Changing a minibinder against a Rhizobacter HEPN domain protein

The target was a RiboL-PSP-HEPN domain-containing protein from Rhizobacter sp. Root404, possibly a single domain of it. The site was a mostly helical surface with nonpolar patches and charged edges, and the 65-residue binder met it chiefly with two helices. All structures and binding outcomes here came from computation, not experiment.

Target sequence: MDLDMEFVEVEEAKNWYVAALDGLRHLETAIHTNTKTRLSEVTLDQVHGMTVREWHEFLNDRELEHEMFASLAVLACFEGIIRRDAENRGAVNKGQQFFHRFHPIASEDHVSIMRIFDLWAAEFSTGHTLRKRVSALKNLYRDRNTLAHGRATRGQFTFDVISEKLEAALKKWKQFVPDFGSL

Starting binder: RSSDLTPEELFERFLSHLRFFIRIMSEILSPEEFRRFVREPKRLAARVYNFLFGGDVSFEDFPDL

Predicted starting complex, target first:
């Protein structure tokens, strides 16, 4: 599949983030206003007999988990784009920008995402705006290890902050490397 | 708990979380709205799986959610 399909996956993760939060609000409304005609027995069993306090804790827990898992999902989708681009860029022998930079890793197993970021950074001078965005992504993907262990990162690294950083980097990538993710 | 989750534990929680929202959305959205929001949940699951385990499993090989 082409690059447009991969970017669709990132957009779907973002859409899932928004839709699920809206779903929680609708569920809350449906239960508290007796407009719950379509709720399944499974759903009702999960919330059956909750006090107001228990209900708020349930919703809060679902929102916190959603923040974590939607953040993991969008990072995972974006990493897939970066890895596929690096693989394709190193595998094509002529006419591709930066082939010589990425070709050496094409034969390596288990190349870290951090190494791929370092290869991109090395193509641009200190102070170049794309290099700055790549450095910010390195920090972001370092923090993903906290998420990958199930530890909360709420506050400084929300889904919205993560999405903004990914989108800003992608915009700069496409600006300076128009075939990024298209190979 | 204060201890880190294993990748297996974290992925199982992710799947439980994803299934919960798929069910909730199917119950509270119109059928038309639901079709717009739930296109390929297996693909999302496969991406998170590969992220956590360092693999390259195709989404076609993932179980239905």
């Amino acid at each position: 599949m082409d690059l447009d399909m991969e970017f669709v996956e990132v957009e779907e993760a973002k859409n899932w983030y928004v839709a699920a939060l809206d779903g929680l609000r609708h569920l809350e409304t449906a239960i508290h206003t007796n407009t719950k005609t379509r709720l399944s027995e499974v759903t009702l069993d999960q919330v059956h007999g909750m006090t107001v306090r228990e209900w708020h804790e349930f919703l809060n827990d679902r929102e916190l988990e959603h923040e974590m898992f939607a953040s993991l999902a969008v990072l995972a989708c974006f990493e897939g784009i970066i890895r596929r681009d690096a693989e394709n860029r190193g595998a094509v022998n002529k006419g591709q920008q930066f082939f010589h930079r990425f070709h050496p890793i094409a034969s390596e197993d288990h190349v870290s995402i951090m190494r791929i970021f370092d290869l991109w950074a090395a193509e641009f001078s200190t102070g170049h705006t794309l290099r700055k965005r790549v450095s910010a992504l390195k920090n972001l993907y370092r923090d993903r290890n906290t998420l990958a262990h199930g530890r909360a990162t709420r506050g400084q690294f929300t889904f919205d902050v993560i999405s903004e950083k990914l989108e800003a980097a992608l915009k700069k990538w496409k600006q300076f490397v128009p075939d990024f993710g298209s190979l | 708990r204060s201890s880190d989750l294993t990748p297996e534990e974290l992925f199982e929680r992710f799947l439980s979380h994803l299934r919960f929202f798929i069910r909730i959305m199917s119950e509270i959205l119109s059928p038309e709205e639901f079709r717009r929001f739930v296109r390929e949940p297996k693909r999302l699951a496969a991406r998170v799986y590969n992220f956590l385990f360092g693999g390259d499993v195709s989404f076609e090989d993932f179980p239905d959610l």

The first variant was Glu27→Asp + Phe51→Met. Glu27, in the binder's first helix, had hydrogen-bonded to the target's Ser40 and Thr43. Phe51, in the second, had rested on the target's Leu72, Ala76, Glu79 and Arg144. Modelled in complex, the variant seemed no different as a binder, and the starting design stayed. Asp27 kept the hydrogen bonds and Met51 reached the same four residues, suggesting that a flexible nonpolar chain could replace the ring.

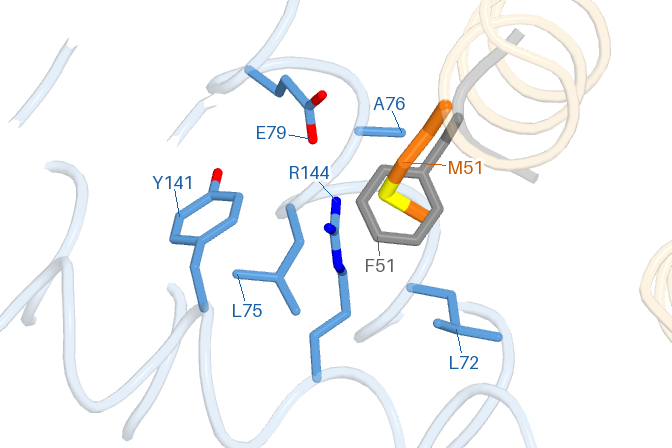
Phe51→Met near the target's Leu72, Ala76, Glu79 and Arg144, with the old side chain gray, the new one orange and target residues blue. Here and below, any dashes link polar atoms that lie close in one sampled model; only those that persist from model to model count as bonds in the text.

Next came Ser2→Phe + Met25→Lys + Phe51→Met + Phe59→His. Ser2 and Phe59, both in loops, had no lasting target contact, Met25 grazed the target's Ala19, and Phe51 sat as before. Predicted binding improved, making this the best design so far. The pose shifted: Phe2 lay against the target's Glu65 and Met68, Met51 added its Leu75, and Lys25 formed a salt bridge with its Asp22 and a hydrogen bond to its Ala19 backbone. His59 stayed free. The new contacts plausibly helped, though no single change could be credited.

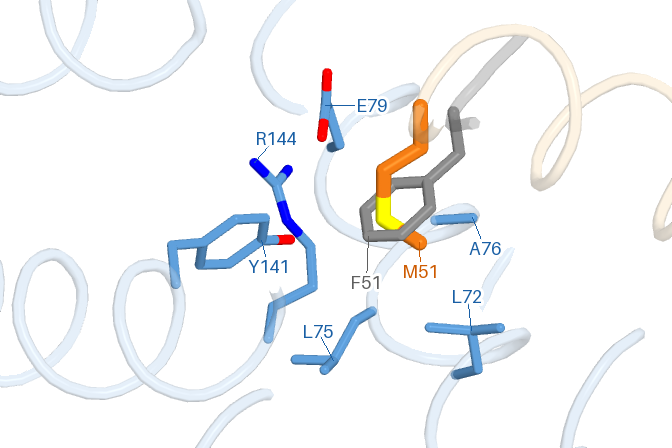
Phe51→Met beside the target's Leu72, Leu75, Ala76, Glu79 and Arg144.

In Phe20→Ile + Phe37→Tyr, the first ring had leaned on the target's Gln46, Phe58 and Arg62, and the second on its Trp16 and Ala19. The modelled complex was greatly destabilized, and the pair was dropped. No reliable pose emerged. Isoleucine may have filled too little space, or the tyrosine hydroxyl may have suited a nonpolar patch poorly.

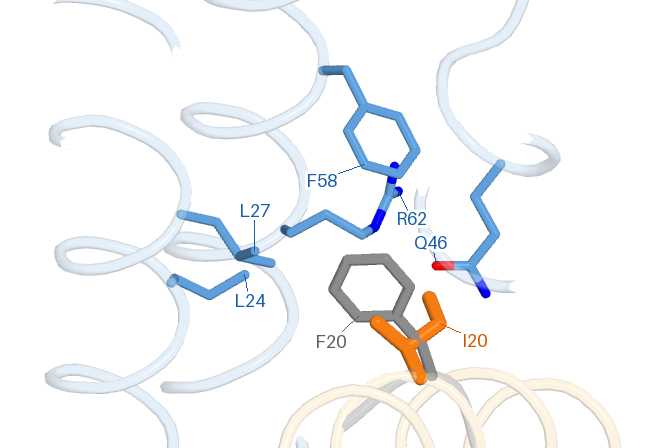
Phe20→Ile with the target's Leu24, Gln46, Phe58 and Arg62.

Ser3→Gly + Ser58→Thr altered two loop residues. Ser3 had only brushed the target's His149, and Ser58 had no steady partner. The binder was now predicted to bind more readily, and both changes were kept. Neither new residue gained a contact, so the interface offered no explanation.

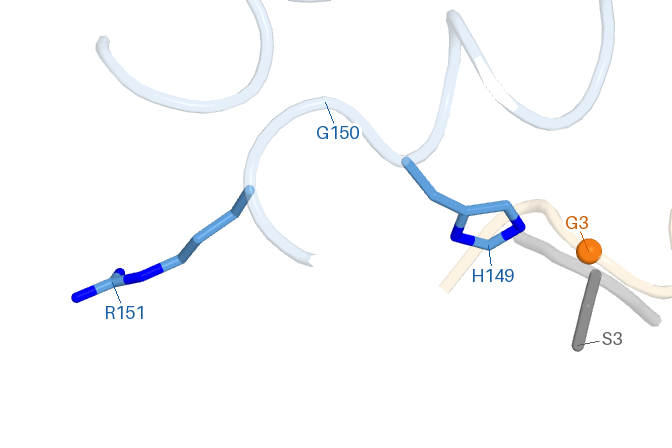
Ser3→Gly near the target's His149, Gly150 and Arg151.

Phe37→Val + Glu40→His changed the second helix, where Phe37 covered the target's Trp16 and Ala19 and Glu40 lay against its Glu12. Compared with the best design so far, predicted binding was weaker, and the variant was set aside. His40 still met the target's Glu12, but Val37 reached only its Ala19. Losing the ring's contact with tryptophan was a possible cause.

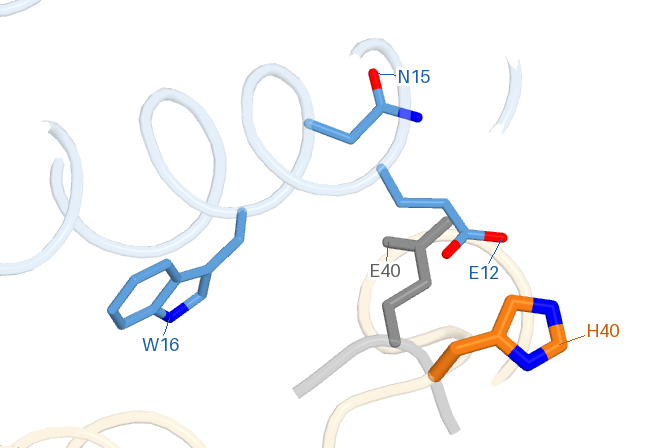
Glu40→His beside the target's Glu12, Asn15 and Trp16.

Phe2→Ile + Lys25→Pro + Glu27→Thr + Met51→Glu followed. On the target, Phe2 had touched Glu65, Met68 and Phe69; Lys25, Ala19 and Asp22; Glu27, Leu39 and Thr43; and Met51, the patch around Leu72 and Glu79. The computed association was far weaker, and nothing was kept. The binder found no dependable placement. Proline could have disrupted the first helix, and Glu51 would have brought negative charge to a partly nonpolar patch that already held a glutamate.

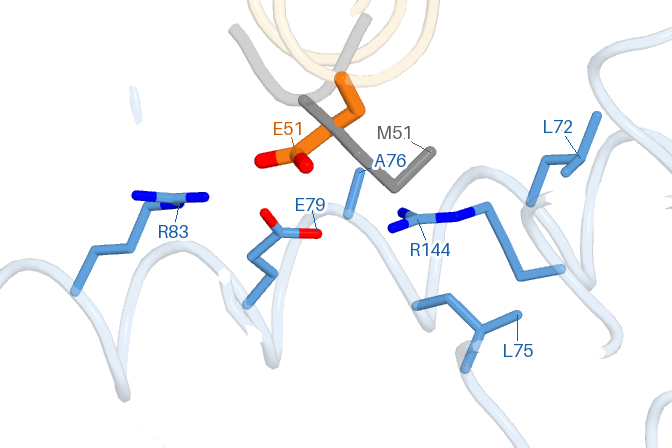
Met51→Glu among the target's Leu72, Leu75, Ala76, Glu79 and Arg144.

The next variant was Ile24→Val + Glu27→His + Arg47→Asn + Gly54→Gln. Ile24 had touched the target's Gly23 and Leu27, and Glu27 had hydrogen-bonded to its Thr43. Arg47 had lain along the target's Glu9, Ala76 and Cys77 and paired with its Glu12, while Gly54 skimmed its His110. In the model this seemed a weaker binder, and it was discarded. Val24 and His27 reached the target's Val42, and Gln54 hydrogen-bonded to its His110. These gains perhaps failed to offset the hydrogen bond lost at position 27 and the salt bridge lost at 47.

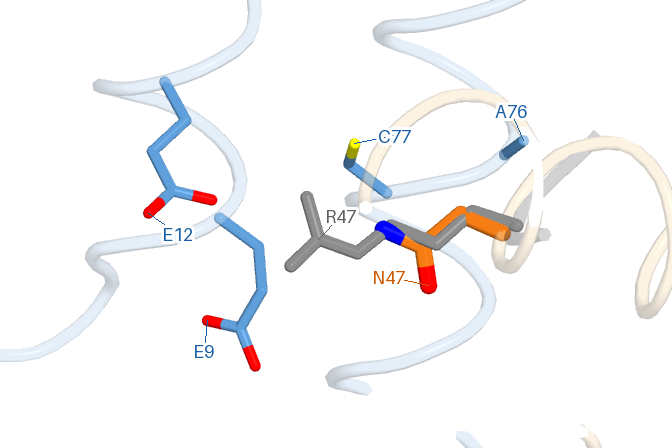
Arg47→Asn near the target's Glu9, Glu12, Ala76 and Cys77.

In Ile28→Leu + Glu40→Leu, the old residues had rested on the target's His26 and Glu12, respectively. Predicted binding was essentially unchanged, so neither change was adopted here. Leu28 kept its partner, and Leu40 settled against the target's Val8 and Trp16. The binder's Phe21 and Ile22 lost touch with that tryptophan, which may have cancelled any gain.

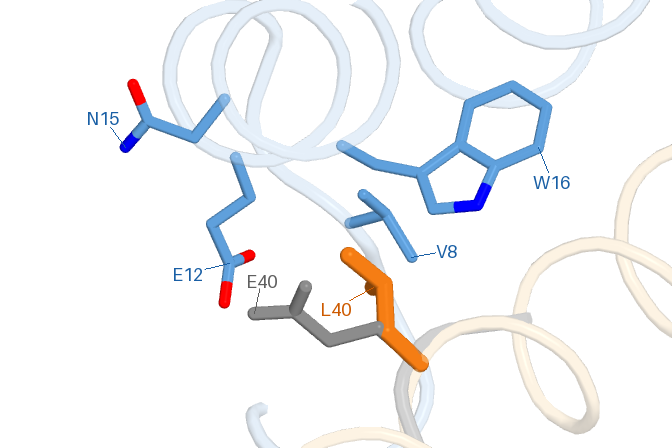
Glu40→Leu with the target's Val8, Glu12, Asn15 and Trp16.

Arg1→Met + His59→Tyr involved loop residues with no steady hold on the target. When it was modelled, the complex was destabilized, and the pair was not kept. The replacements had no steady contacts either, and small shifts elsewhere gave no clear reason.

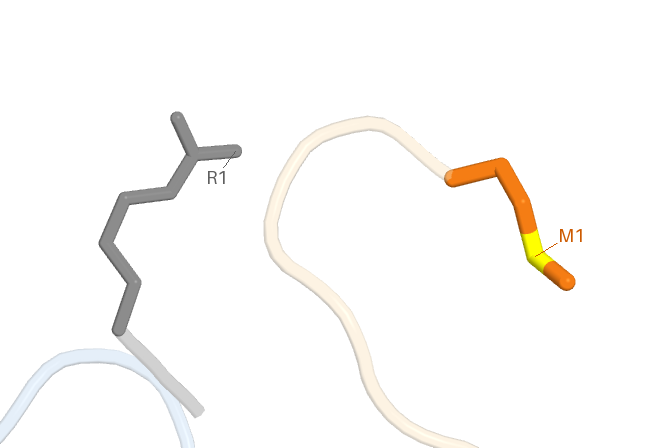
Arg1→Met, with the old binder overlaid on the new pose and no target residue near enough to draw.

Arg23→Trp + Arg47→Glu replaced one arginine lying against the target's Thr43 and another paired with its Glu12. The binder was predicted to bind far less readily, and both arginines stayed. Trp23 moved to the target's Ser40, and Glu47 hydrogen-bonded to its Val8 backbone. Position 47 lost its salt bridge, as did the binder's Lys25. Reversing the charge near the target's Glu9 and Glu12 was probably unfavorable, although the bulky tryptophan could also have contributed.

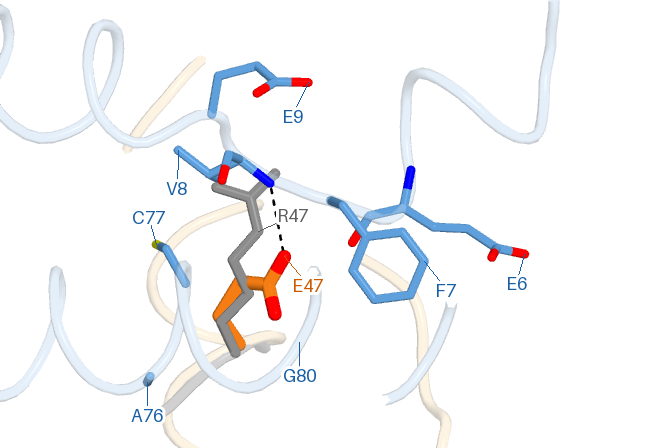
Arg47→Glu near the target's Phe7, Val8, Glu9, Ala76 and Cys77.

Leu18→Phe + Val48→Ile enlarged two nonpolar residues. Leu18 had touched the target's Trp16, and Val48 its Ala73 and Ala76. Against the best design so far, computed binding was much weaker, and the variant was dropped. Phe18 still met the target's Trp16, while Ile48 touched its Leu72 and Ala73. The binder's Phe14 lost that alanine, and its Lys25 lost the salt bridge. Extra bulk may have disturbed an already close fit.

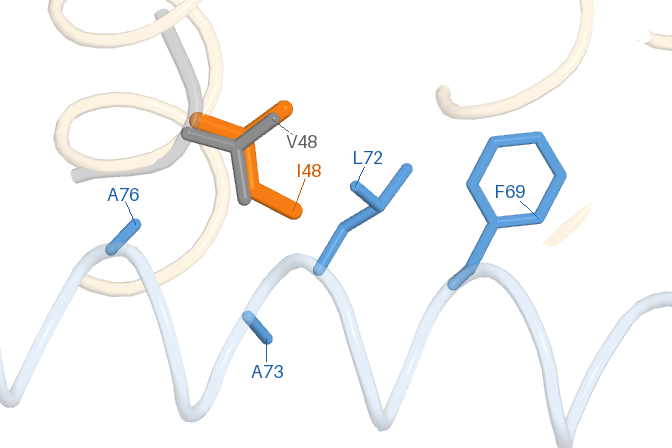
Val48→Ile beside the target's Phe69, Leu72, Ala73 and Ala76.

In Glu40→Leu + Pro41→Ser, Glu40 had adjoined the target's Glu12, and Pro41 had rested on its Trp16. The predicted association was stronger, and this became the best design so far. Leu40 again met the target's Val8 and Trp16, while Ser41 only grazed the tryptophan. The binder's Arg43 gained a hydrogen bond to the target's Met5 backbone. Replacing an acid beside another acid with a nonpolar chain made chemical sense, but Leu40 had brought no net gain alongside Leu28. Its benefit may have depended on the accompanying change, or serine may itself have suited the helix better.

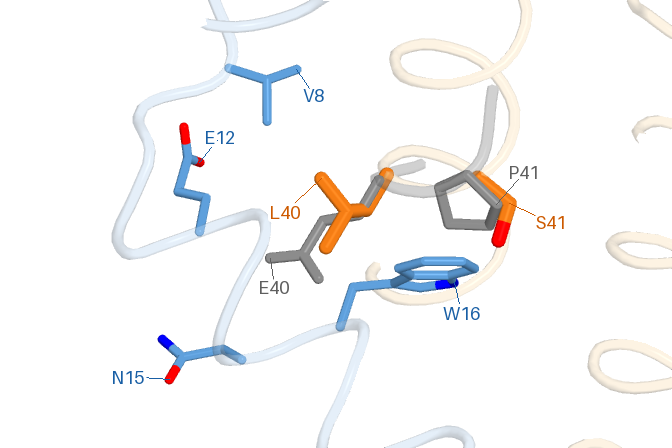
Glu40→Leu + Pro41→Ser with the target's Val8, Glu12, Asn15 and Trp16.

Leu10→Phe + Glu27→Met + Ile28→Met + Arg43→Pro came next. Leu10 had touched the target's Phe69 and Ala148, Glu27 now paired with its Arg38, and Ile28 met its His26. Arg43 had paired with the target's Glu12 and hydrogen-bonded to the backbone of its Met5 and Phe7. The modelled variant appeared to bind more weakly and was set aside. The pose shifted, Phe10 lost the target's Ala148, Met27 spread over its His26 to Val42 region, and Met28 moved to its Ala20. Pro43 made almost no contact. Losing both salt bridges and putting proline in a helix were likely costs.

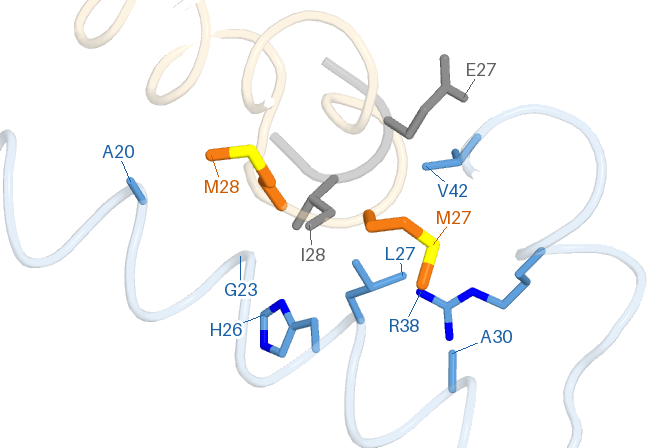
Glu27→Met + Ile28→Met near the target's Ala20, His26, Leu27, Arg38 and Val42, with the old binder overlaid on the new pose.

Leu10→Phe + Glu27→Trp + Ile28→Ser + Ala46→His revisited three of those residues, with the same original partners, and added Ala46, which had none. Predicted binding was impaired, and the changes were discarded. Phe10 added the target's Leu72, and His46 reached its Met5. Trp27 lay against the target's Arg38 without a salt bridge, and Ser28 lost its hold on the target's His26. Those losses may have outweighed the added contacts.

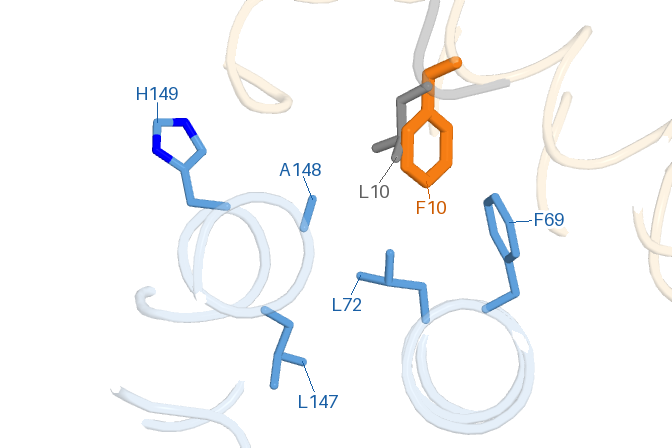
Leu10→Phe beside the target's Phe69, Leu72 and Ala148.

In Asp4→Glu + Leu40→Met, Asp4 had lightly touched the target's His149 and Arg151, and Leu40 had sat on its Val8 and Trp16. The modelled complex was about as stable as before, and the pair was not adopted. Glu4 remained marginal. Met40 traded the target's Val8 for its Glu12 but kept its Trp16, suggesting that either nonpolar chain could serve.

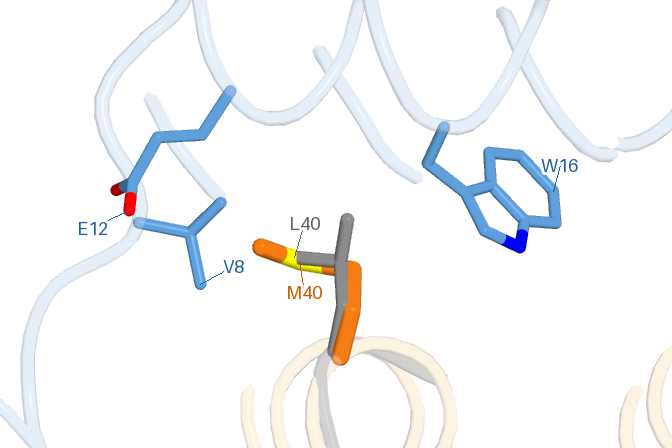
Leu40→Met with the target's Val8, Glu12 and Trp16.

The best design overall carried Ser2→Phe + Ser3→Gly + Met25→Lys + Glu40→Leu + Pro41→Ser + Phe51→Met + Ser58→Thr + Phe59→His. It was predicted to bind far better than the starting design, with a confidently modelled interface. In that model, Thr58 and His59 had come to touch the target's Glu6, while Phe2's contacts and Lys25's salt bridge were no longer evident.

Final binder: RFGDLTPEELFERFLSHLRFFIRIKSEILSPEEFRRFVRLSKRLAARVYNMLFGGDVTHEDFPDL

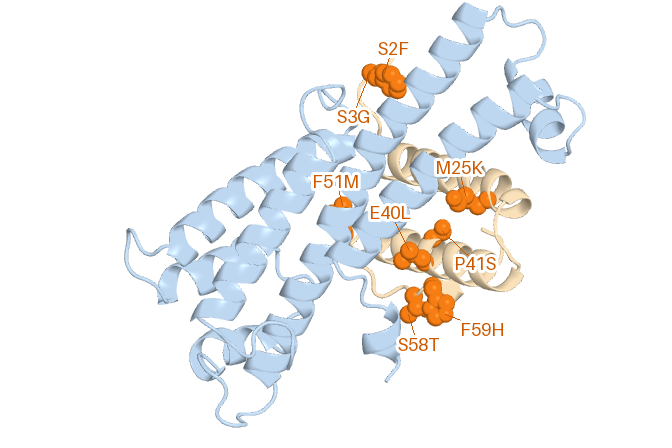
The whole final complex, with the target pale blue, the binder pale orange and side chains that differ from the start as orange spheres.

The predictions favored a close-fitting nonpolar core. The binder's Leu18, Phe37, Leu40 and Leu44 gathered around the target's Trp16, Leu10 and Phe14 covered its Phe69, and Val48 and Met51 met its Leu72. The binder's Phe20, Phe21 and Ile24 lined the face around the target's Leu24 and Leu27. Methionine appeared acceptable at binder positions 40 and 51.

Around that core, the predictions favored matched polar groups: the binder's Arg13 against the target's Glu65, His17 against its His66, Lys25 against its Ala19 backbone, an acid at 27 near its Arg38, and arginines at 43 and 47 toward its acidic N-terminal stretch. They disfavored variants that put proline at binder positions 25 or 43, put glutamate at 47 or 51, enlarged 18 and 48 together, or replaced Phe20 or Phe37. Because changes always came in groups, these preferences remained inferences.